Q: The target is small ribosomal subunit protein bS6 from Bacillota: MVIYPPNLEEEELEAAKEKLKQTVTDNGGKLGEIKEMGKRRLAYEINNLREGIYQVVNFEAENPDVVNELDRVIKIDDRYVRHLIVNMTKDRKE

The starting binder is an antibody Fv, numbered sequentially along each chain: VH: EVQLEQSGAELMKPGASVKISCKATGYTSPFDFIEWIKQRPGHSLEWIGEILPILNEAYYNEKVKGKVTFTADASSNTAYMQLSSLTSEDSAVYYCARNSGYIEYWGQGTTLTVSS VL: DIELTQSPATLSVTPGDSVSLSCRASQSISRYLHWYQQKSHESPRLLIKYASTLESGIPSRFSGSGSGTDFTLSINSVETEDFGVYFCQQGYSTPFTFGGGTKLDIK

The two are predicted to dock like this:
Amino acid sequence: MVIYPPNLEEEELEAAKEKLKQTVTDNGGKLGEIKEMGKRRLAYEINNLREGIYQVVNFEAENPDVVNELDRVIKIDDRYVRHLIVNMTKDRKE
Amino acid sequence: EVQLEQSGAELMKPGASVKISCKATGYTSPFDFIEWIKQRPGHSLEWIGEILPILNEAYYNEKVKGKVTFTADASSNTAYMQLSSLTSEDSAVYYCARNSGYIEYWGQGTTLTVSS
Amino acid sequence: DIELTQSPATLSVTPGDSVSLSCRASQSISRYLHWYQQKSHESPRLLIKYASTLESGIPSRFSGSGSGTDFTLSINSVETEDFGVYFCQQGYSTPFTFGGGTKLDIK
């Protein structure tokens, strides 16, 4: 899950979304369903923001390289307010 | 497929409090919101607010300020809405629903009657 | 708050007719408009998501169009099972809001 600032210009918001997707694919990840959650109030103020644009990006990865690079890219870019990465494969055994 | 099962109808007196439950079954995303929606007889639907269970973070419509509290128990896949200081204006059907980008799955509704 | 205005309030038709229901937003909501059907004593049912995407299991006679402020739900050849109340809902920004509804009745 990723949260974007509510005040980004439309082009800048789309560029931030594309960068996230590109980071997944460039590092050997496979994109799944992307869910647009809309603009929502934050539970607490982050960087003087009370709202954010929420998005959920599903992806598959064979190794931690995708997750590590996503975490790095998101942390250094001001177009991402907050993120949470959850590994769902630990709960799915065949 | 997701199924949402709500607790049963409630008949309450003014000034009391009530807690409505919403249990999810089936496979769900950890980032889905649980929406709470009010419908008075013959009226449209009113969004009360939502909870993000993975973070246990609740978000309320300003119109219900101080009236409602949302909680979630991730271990039981159950969300709760508590209504306090009940009045006849609180008599309605209350729905929980799951939002994964759009509100897709609805509970069966819980009828609350507040009678003086 | 983003206000959604639905029109008409009531629409009386004969089965087999084609109809269009209008929803107008007080500000642009992009394509974040969803349509629901509610029959008497039932929970709402999602019909259309993101203005024009048909929900799985919904008959193809339902379609949606629009973006920004003006949105339309269309029902091609209304069936007797389609009578009920139709709501639009914006998912663009909290607080999420619903339209007042359009009641589809038998003429």

Where do they meet?

A: Mostly along the target's strands. The heavy chain covers target Met1, Met37, Tyr54, Val56, Leu84 and Val86 and forms salt bridges with Lys35, Arg40 and Arg82. The light chain follows the target from Glu36 to Arg41. All structures and changes in binding here are computed, not measured.

Q: Does the first swap, heavy-chain p.Ser100Asp, improve binding?

A: No, it is predicted to be roughly neutral. The CDR-H3 serine rests against target Lys35, while aspartate only grazes Lys35 and Met37, forming no salt bridge. The starting design remains the reference, the best so far, on which each round builds.

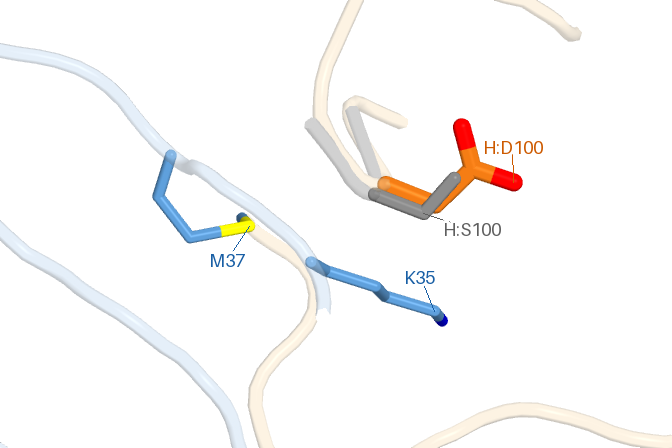
Heavy-chain p.Ser100Asp near target Lys35 and Met37, with the old side chain gray, the new one orange and target residues blue. Throughout, dashed lines are the polar contacts of just the one model drawn; the text follows the consensus of the predictions, so the two can differ.

Q: Are heavy-chain p.Phe31Leu, p.Phe33Ile and p.Ser100Pro likely to make the binder stickier?

A: No, likely less sticky. In CDR-H1, the smaller side chains lose target Val56 at position 31 and target Tyr54 at position 33, while the proline only skims the surface. Lost aromatic packing is a plausible cause, but no swap is isolated.

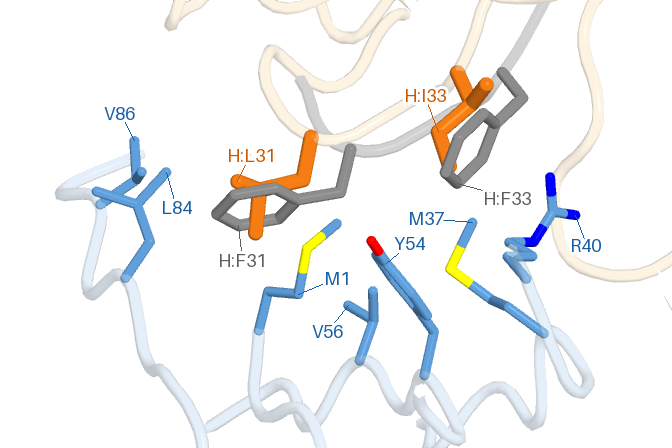
Heavy-chain p.Phe31Leu and p.Phe33Ile with target Met1, Met37, Tyr54 and Val56.

Q: Does light-chain p.Tyr32His compromise recognition?

A: No, predicted recognition is about the same. The CDR-L1 tyrosine lies against target Glu36 and histidine makes no lasting contact, so that packing seems dispensable. The reference stays.

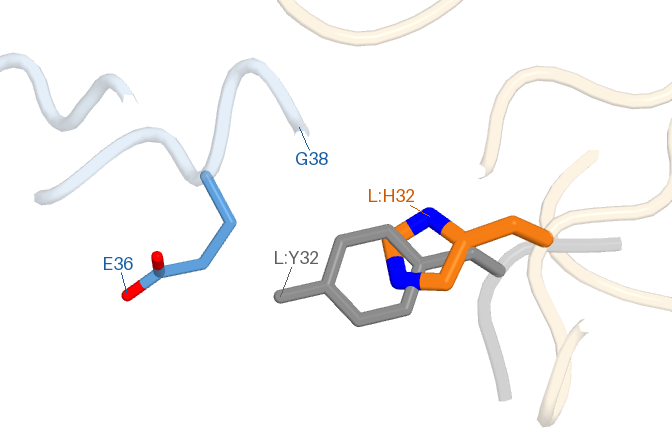
Light-chain p.Tyr32His near target Glu36 and Gly38.

Q: Is binding gained or reduced with heavy-chain p.Asn99Ser and p.Gly101Pro plus light-chain p.Ser93Gly?

A: Neither, by prediction, so none is kept. The proline adds packing against target Glu36 and Met37 and a backbone hydrogen bond to Arg40. However, light-chain position 93 loosens from target Lys39, and light-chain Tyr32 leaves target Glu36. Gains and losses may cancel.

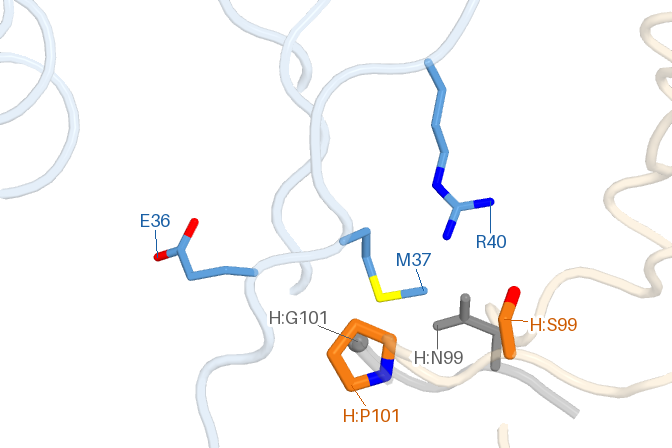
Heavy-chain p.Gly101Pro and p.Asn99Ser with target Glu36, Met37 and Arg40.

Q: Do heavy-chain p.Phe33Ile and p.Leu55Glu with light-chain p.Tyr92Gln improve binding?

A: No, predicted binding is worse. The original residues meet target Met37, Arg40, Tyr54, Leu84 and the Lys39 backbone. The variant cannot be placed reliably, so its contacts offer no explanation.

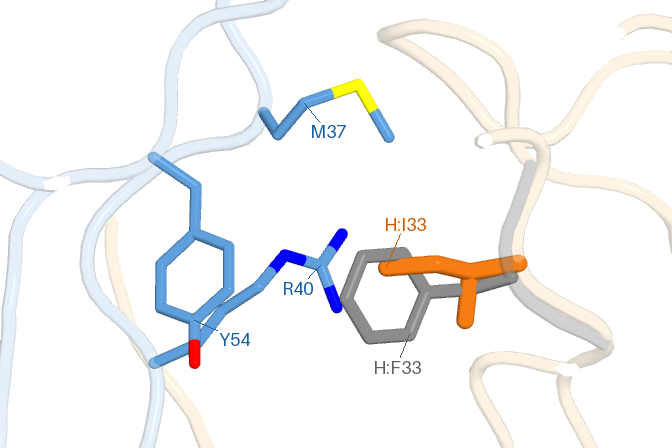
Heavy-chain p.Phe33Ile with target Met37, Arg40 and Tyr54.

Q: Is light-chain p.Phe96Val likely to make the binder stickier?

A: No, likely unchanged. The CDR-L3 ring leans on target Arg40, whereas valine has no stable contact, suggesting that the ring adds little. The reference stands.

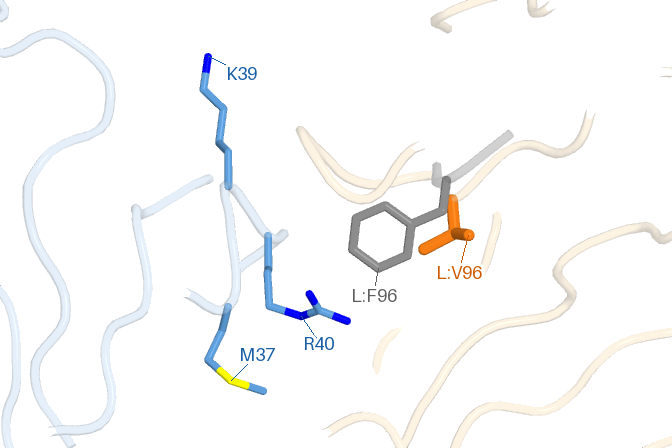
Light-chain p.Phe96Val near target Met37, Lys39 and Arg40.

Q: Do heavy-chain p.Ser29Asp, p.Phe31Val and p.Tyr59Phe compromise recognition?

A: No, predicted recognition improves, and this becomes the reference. Aspartate turns a glancing contact with target Lys35 into a salt bridge. Valine keeps only target Val56, while the CDR-H2 phenylalanine extends its packing from target Arg41 to Leu42 and Ala43.

Elsewhere, heavy-chain Ile54 reaches target Val86 and heavy-chain Asn99 hydrogen-bonds to target Arg40, though light-chain Thr94 loses its bond to the target's Arg41 backbone. This round alone cannot divide the credit.

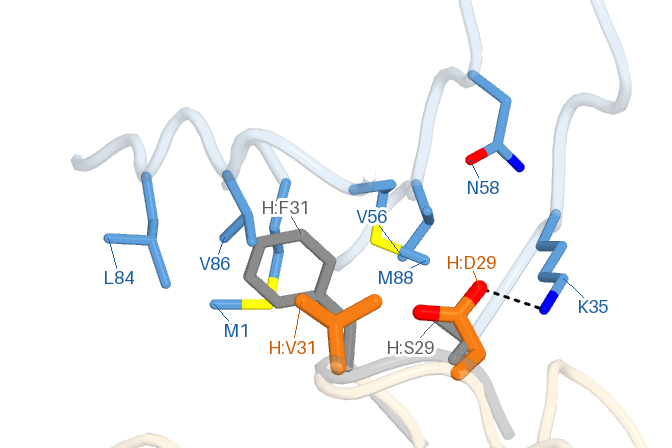
Heavy-chain p.Phe31Val and p.Ser29Asp with target Lys35, Val56, Leu84 and Val86.

Q: Is binding gained or reduced with heavy-chain p.Tyr27Glu, p.Phe59Tyr and p.Ser100Ala?

A: Greatly reduced, in the prediction. Position 27 loses a faint contact with target Met88, the other positions keep their partners, and light-chain Thr94 regains its hydrogen bond. These contacts don't explain so large a drop.

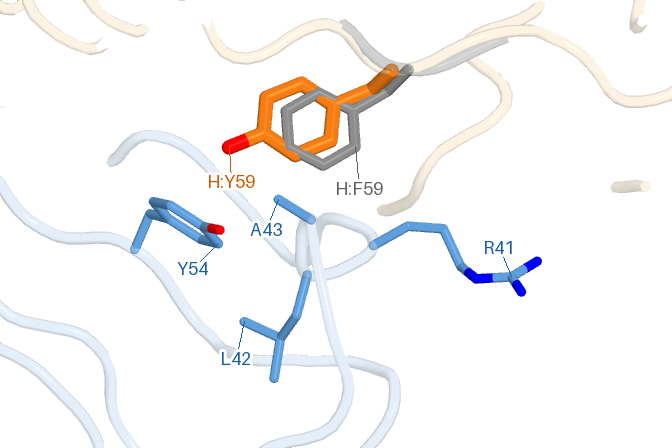
Heavy-chain p.Phe59Tyr with target Arg41, Leu42, Ala43 and Tyr54.

Q: Do heavy-chain p.Phe33Tyr and p.Ser100Leu with light-chain p.Phe96Trp improve binding?

A: No, they make predicted binding far worse. Leucine still meets target Lys35 and tryptophan still meets target Arg40, but position 33 loses target Tyr54. That makes the new tyrosine a suspect, although every swap here adds bulk.

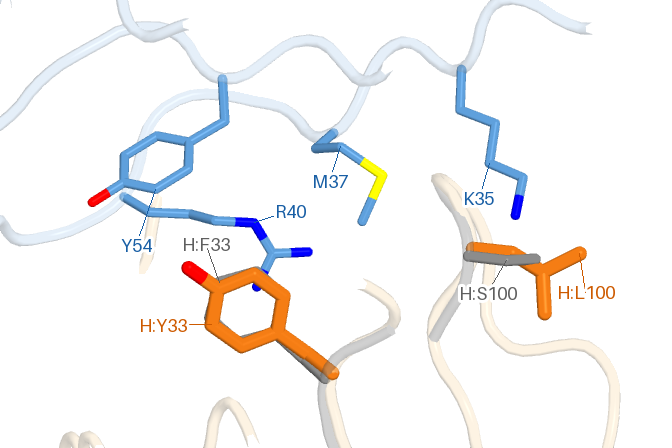
Heavy-chain p.Phe33Tyr and p.Ser100Leu with target Lys35, Met37, Arg40 and Tyr54.

Q: Is heavy-chain p.Phe59Tyr alone likely to make the binder stickier?

A: No, likely less sticky. Tyrosine keeps target Arg41 but gives up Leu42 and Ala43, and the restored hydrogen bond from light-chain Thr94 does not compensate. This target loop seems to prefer a ring without a polar hydroxyl, though tyrosine kept that packing in round eight, so lost contact may not be the whole reason.

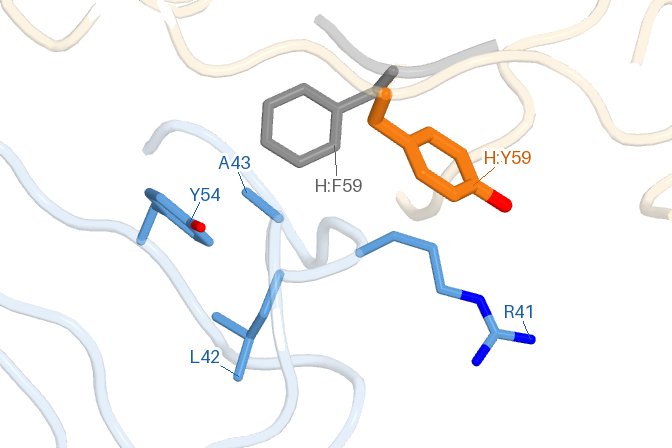
Heavy-chain p.Phe59Tyr beside target Arg41, Leu42 and Ala43.

Q: Do heavy-chain p.Asp32Glu and p.Leu55Ile with light-chain p.Phe96Trp compromise recognition?

A: Yes, predicted recognition suffers. The longer acid loses the salt bridge to target Lys35, and isoleucine only brushes target Leu84, where leucine sat snugly. Tryptophan stays against target Arg40. Even conservative swaps can alter fit, though their separate effects are unknown.

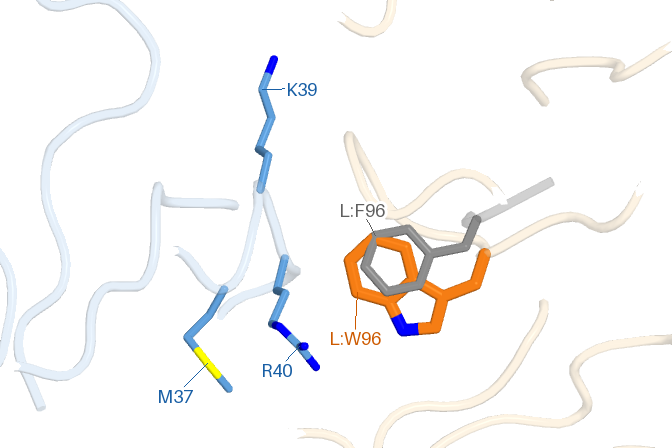
Light-chain p.Phe96Trp near target Met37, Lys39 and Arg40.

Q: Is binding gained or reduced with heavy-chain p.Pro30Asn plus light-chain p.Tyr50Ser and p.Tyr92Arg?

A: Reduced, as modelled. Heavy-chain position 30 loosens from target Met88, and hydrogen bonds disappear between light-chain position 50 and the target's Glu36 backbone and between heavy-chain Asn99 and target Arg40. Any of these could matter. Light-chain Arg92 keeps the bond to target Lys39, which uses only backbone atoms.

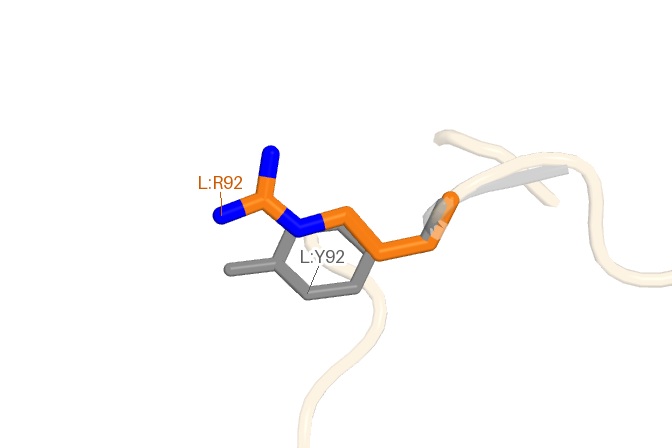
Light-chain p.Tyr92Arg, with no target residue near enough to draw.

Q: Does heavy-chain p.Phe33Tyr alone improve binding?

A: No, predicted binding is far worse. The ring still meets target Met37 and Arg40 but loses Tyr54. The hydroxyl probably fits poorly here, which could account for round nine. Isoleucine lost the same contact in round two, consistent with a site that suits phenylalanine's shape.

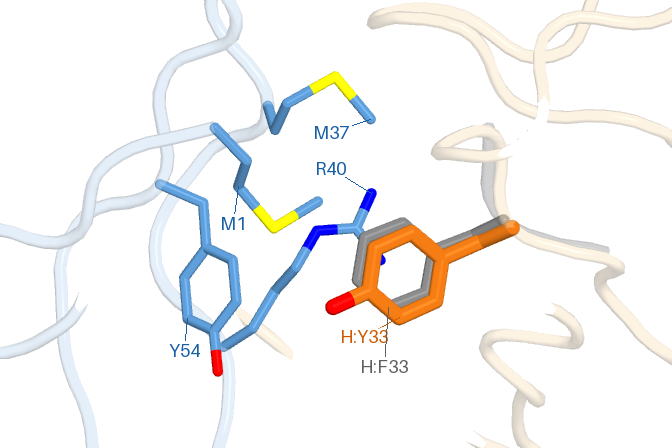
Heavy-chain p.Phe33Tyr with target Met1, Met37, Arg40 and Tyr54.

Q: Are heavy-chain p.Tyr27Ser and p.Glu57Tyr with light-chain p.Tyr32Ile likely to make the binder stickier?

A: No, likely less sticky. Heavy-chain position 57 trades its salt bridge with target Arg82 for broader packing along Arg41 to Ala43. Neither the serine nor the isoleucine holds a contact, and heavy-chain Asn99 loses its bond to target Arg40. The lost polar interactions may outweigh the new packing.

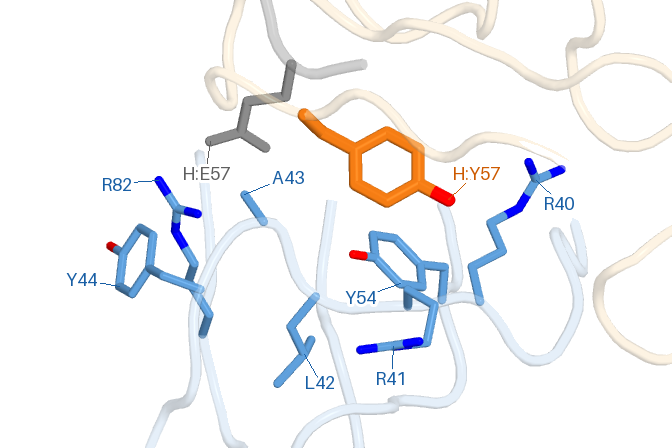
Heavy-chain p.Glu57Tyr with target Arg41, Leu42, Ala43 and Arg82.

Q: Does heavy-chain p.Asn99Asp compromise recognition?

A: No, predicted recognition improves, and the swap joins the reference. A hydrogen bond to target Arg40 becomes a salt bridge, alongside those from heavy-chain Glu35 and Glu50. Aspartate has nearly the same shape as asparagine, so charge is the likely cause.

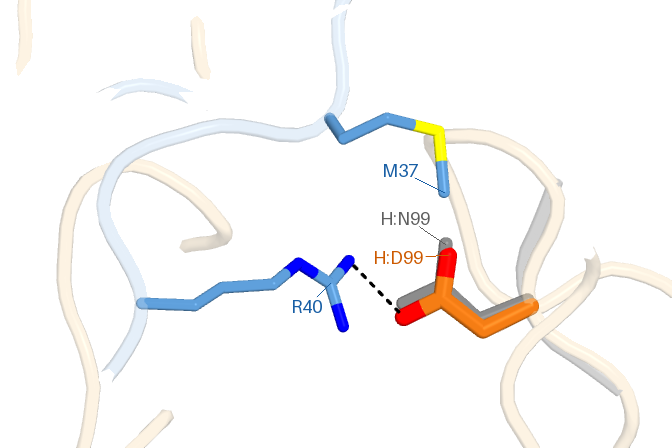
Heavy-chain p.Asn99Asp with target Met37 and Arg40.

Q: Is binding gained or reduced with heavy-chain p.Asp29Asn?

A: Neither; it is computed to be about the same, and the reference stays. Asparagine only grazes target Asn58 and Met88, and target Lys35 loses its salt bridges to heavy-chain positions 29 and 32. Those bridges apparently contribute little net benefit.

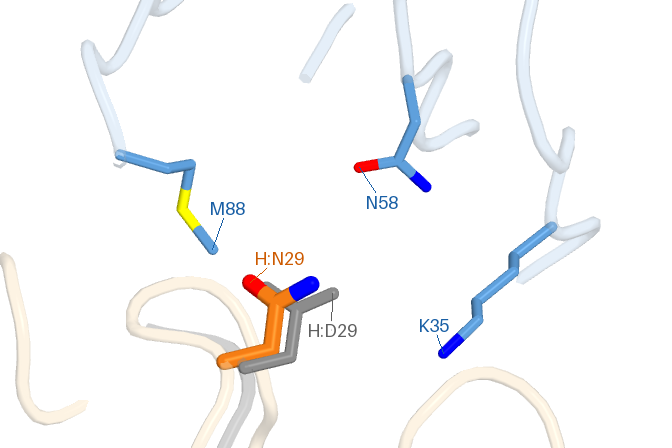
Heavy-chain p.Asp29Asn with target Lys35, Asn58 and Met88.

Q: Do heavy-chain p.Asp29Ser, p.Asp99Asn and p.Ser100Glu improve binding?

A: No, predicted binding is worse. Position 100 gains a salt bridge to target Lys35 as position 29 loses its own, and position 99 returns to a hydrogen bond with target Arg40. The single swaps suggest that the lost charge beside Arg40 is the main cost.

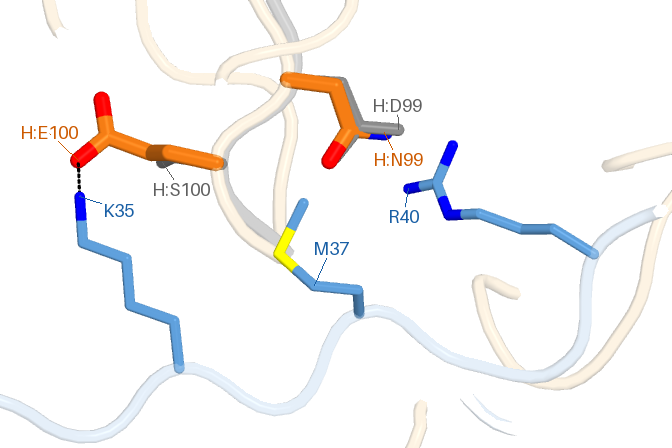
Heavy-chain p.Ser100Glu and p.Asp99Asn with target Lys35, Met37 and Arg40.

Q: Which design comes out best?

A: The one carrying heavy-chain p.Ser29Asp, p.Phe31Val, p.Tyr59Phe and p.Asn99Asp: VH: EVQLEQSGAELMKPGASVKISCKATGYTDPVDFIEWIKQRPGHSLEWIGEILPILNEAFYNEKVKGKVTFTADASSNTAYMQLSSLTSEDSAVYYCARDSGYIEYWGQGTTLTVSS VL: DIELTQSPATLSVTPGDSVSLSCRASQSISRYLHWYQQKSHESPRLLIKYASTLESGIPSRFSGSGSGTDFTLSINSVETEDFGVYFCQQGYSTPFTFGGGTKLDIK

It is predicted to bind far better than the start, with moderate confidence in the modelled interface.

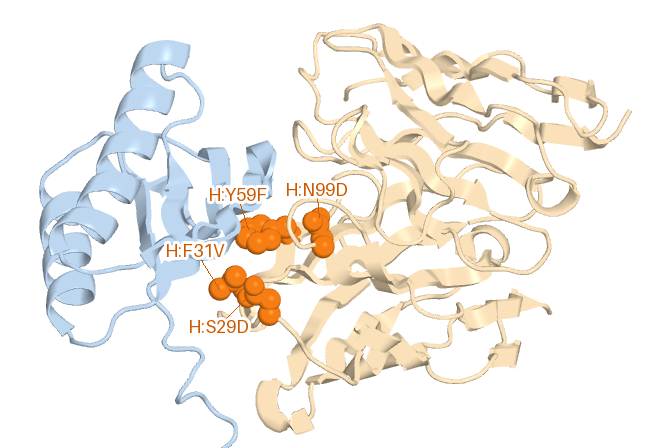
The final complex, with the target pale blue, the binder pale orange and side chains that differ from the start as orange spheres.

Q: What does this target want from a binder?

A: The predictions favor phenylalanine at heavy-chain 33, against target Met37, Arg40 and Tyr54, and at heavy-chain 59, against target Arg41 to Ala43. They also favor aspartate at heavy-chain 99, joining the acids around target Arg40. Single swaps support each choice.

Combined swaps suggest, less firmly, keeping heavy-chain Pro30 and Leu55 for nonpolar packing, heavy-chain Glu57 for target Arg82, and light-chain Tyr50 for its hydrogen bond. Light-chain 32 and 96 tolerate the smaller residues tried alone, and salt bridges to target Lys35 appear less valuable than the one added at Arg40.

The clearest thing to avoid, by these predictions, is a hydroxyl on either of those heavy-chain rings, especially at position 33.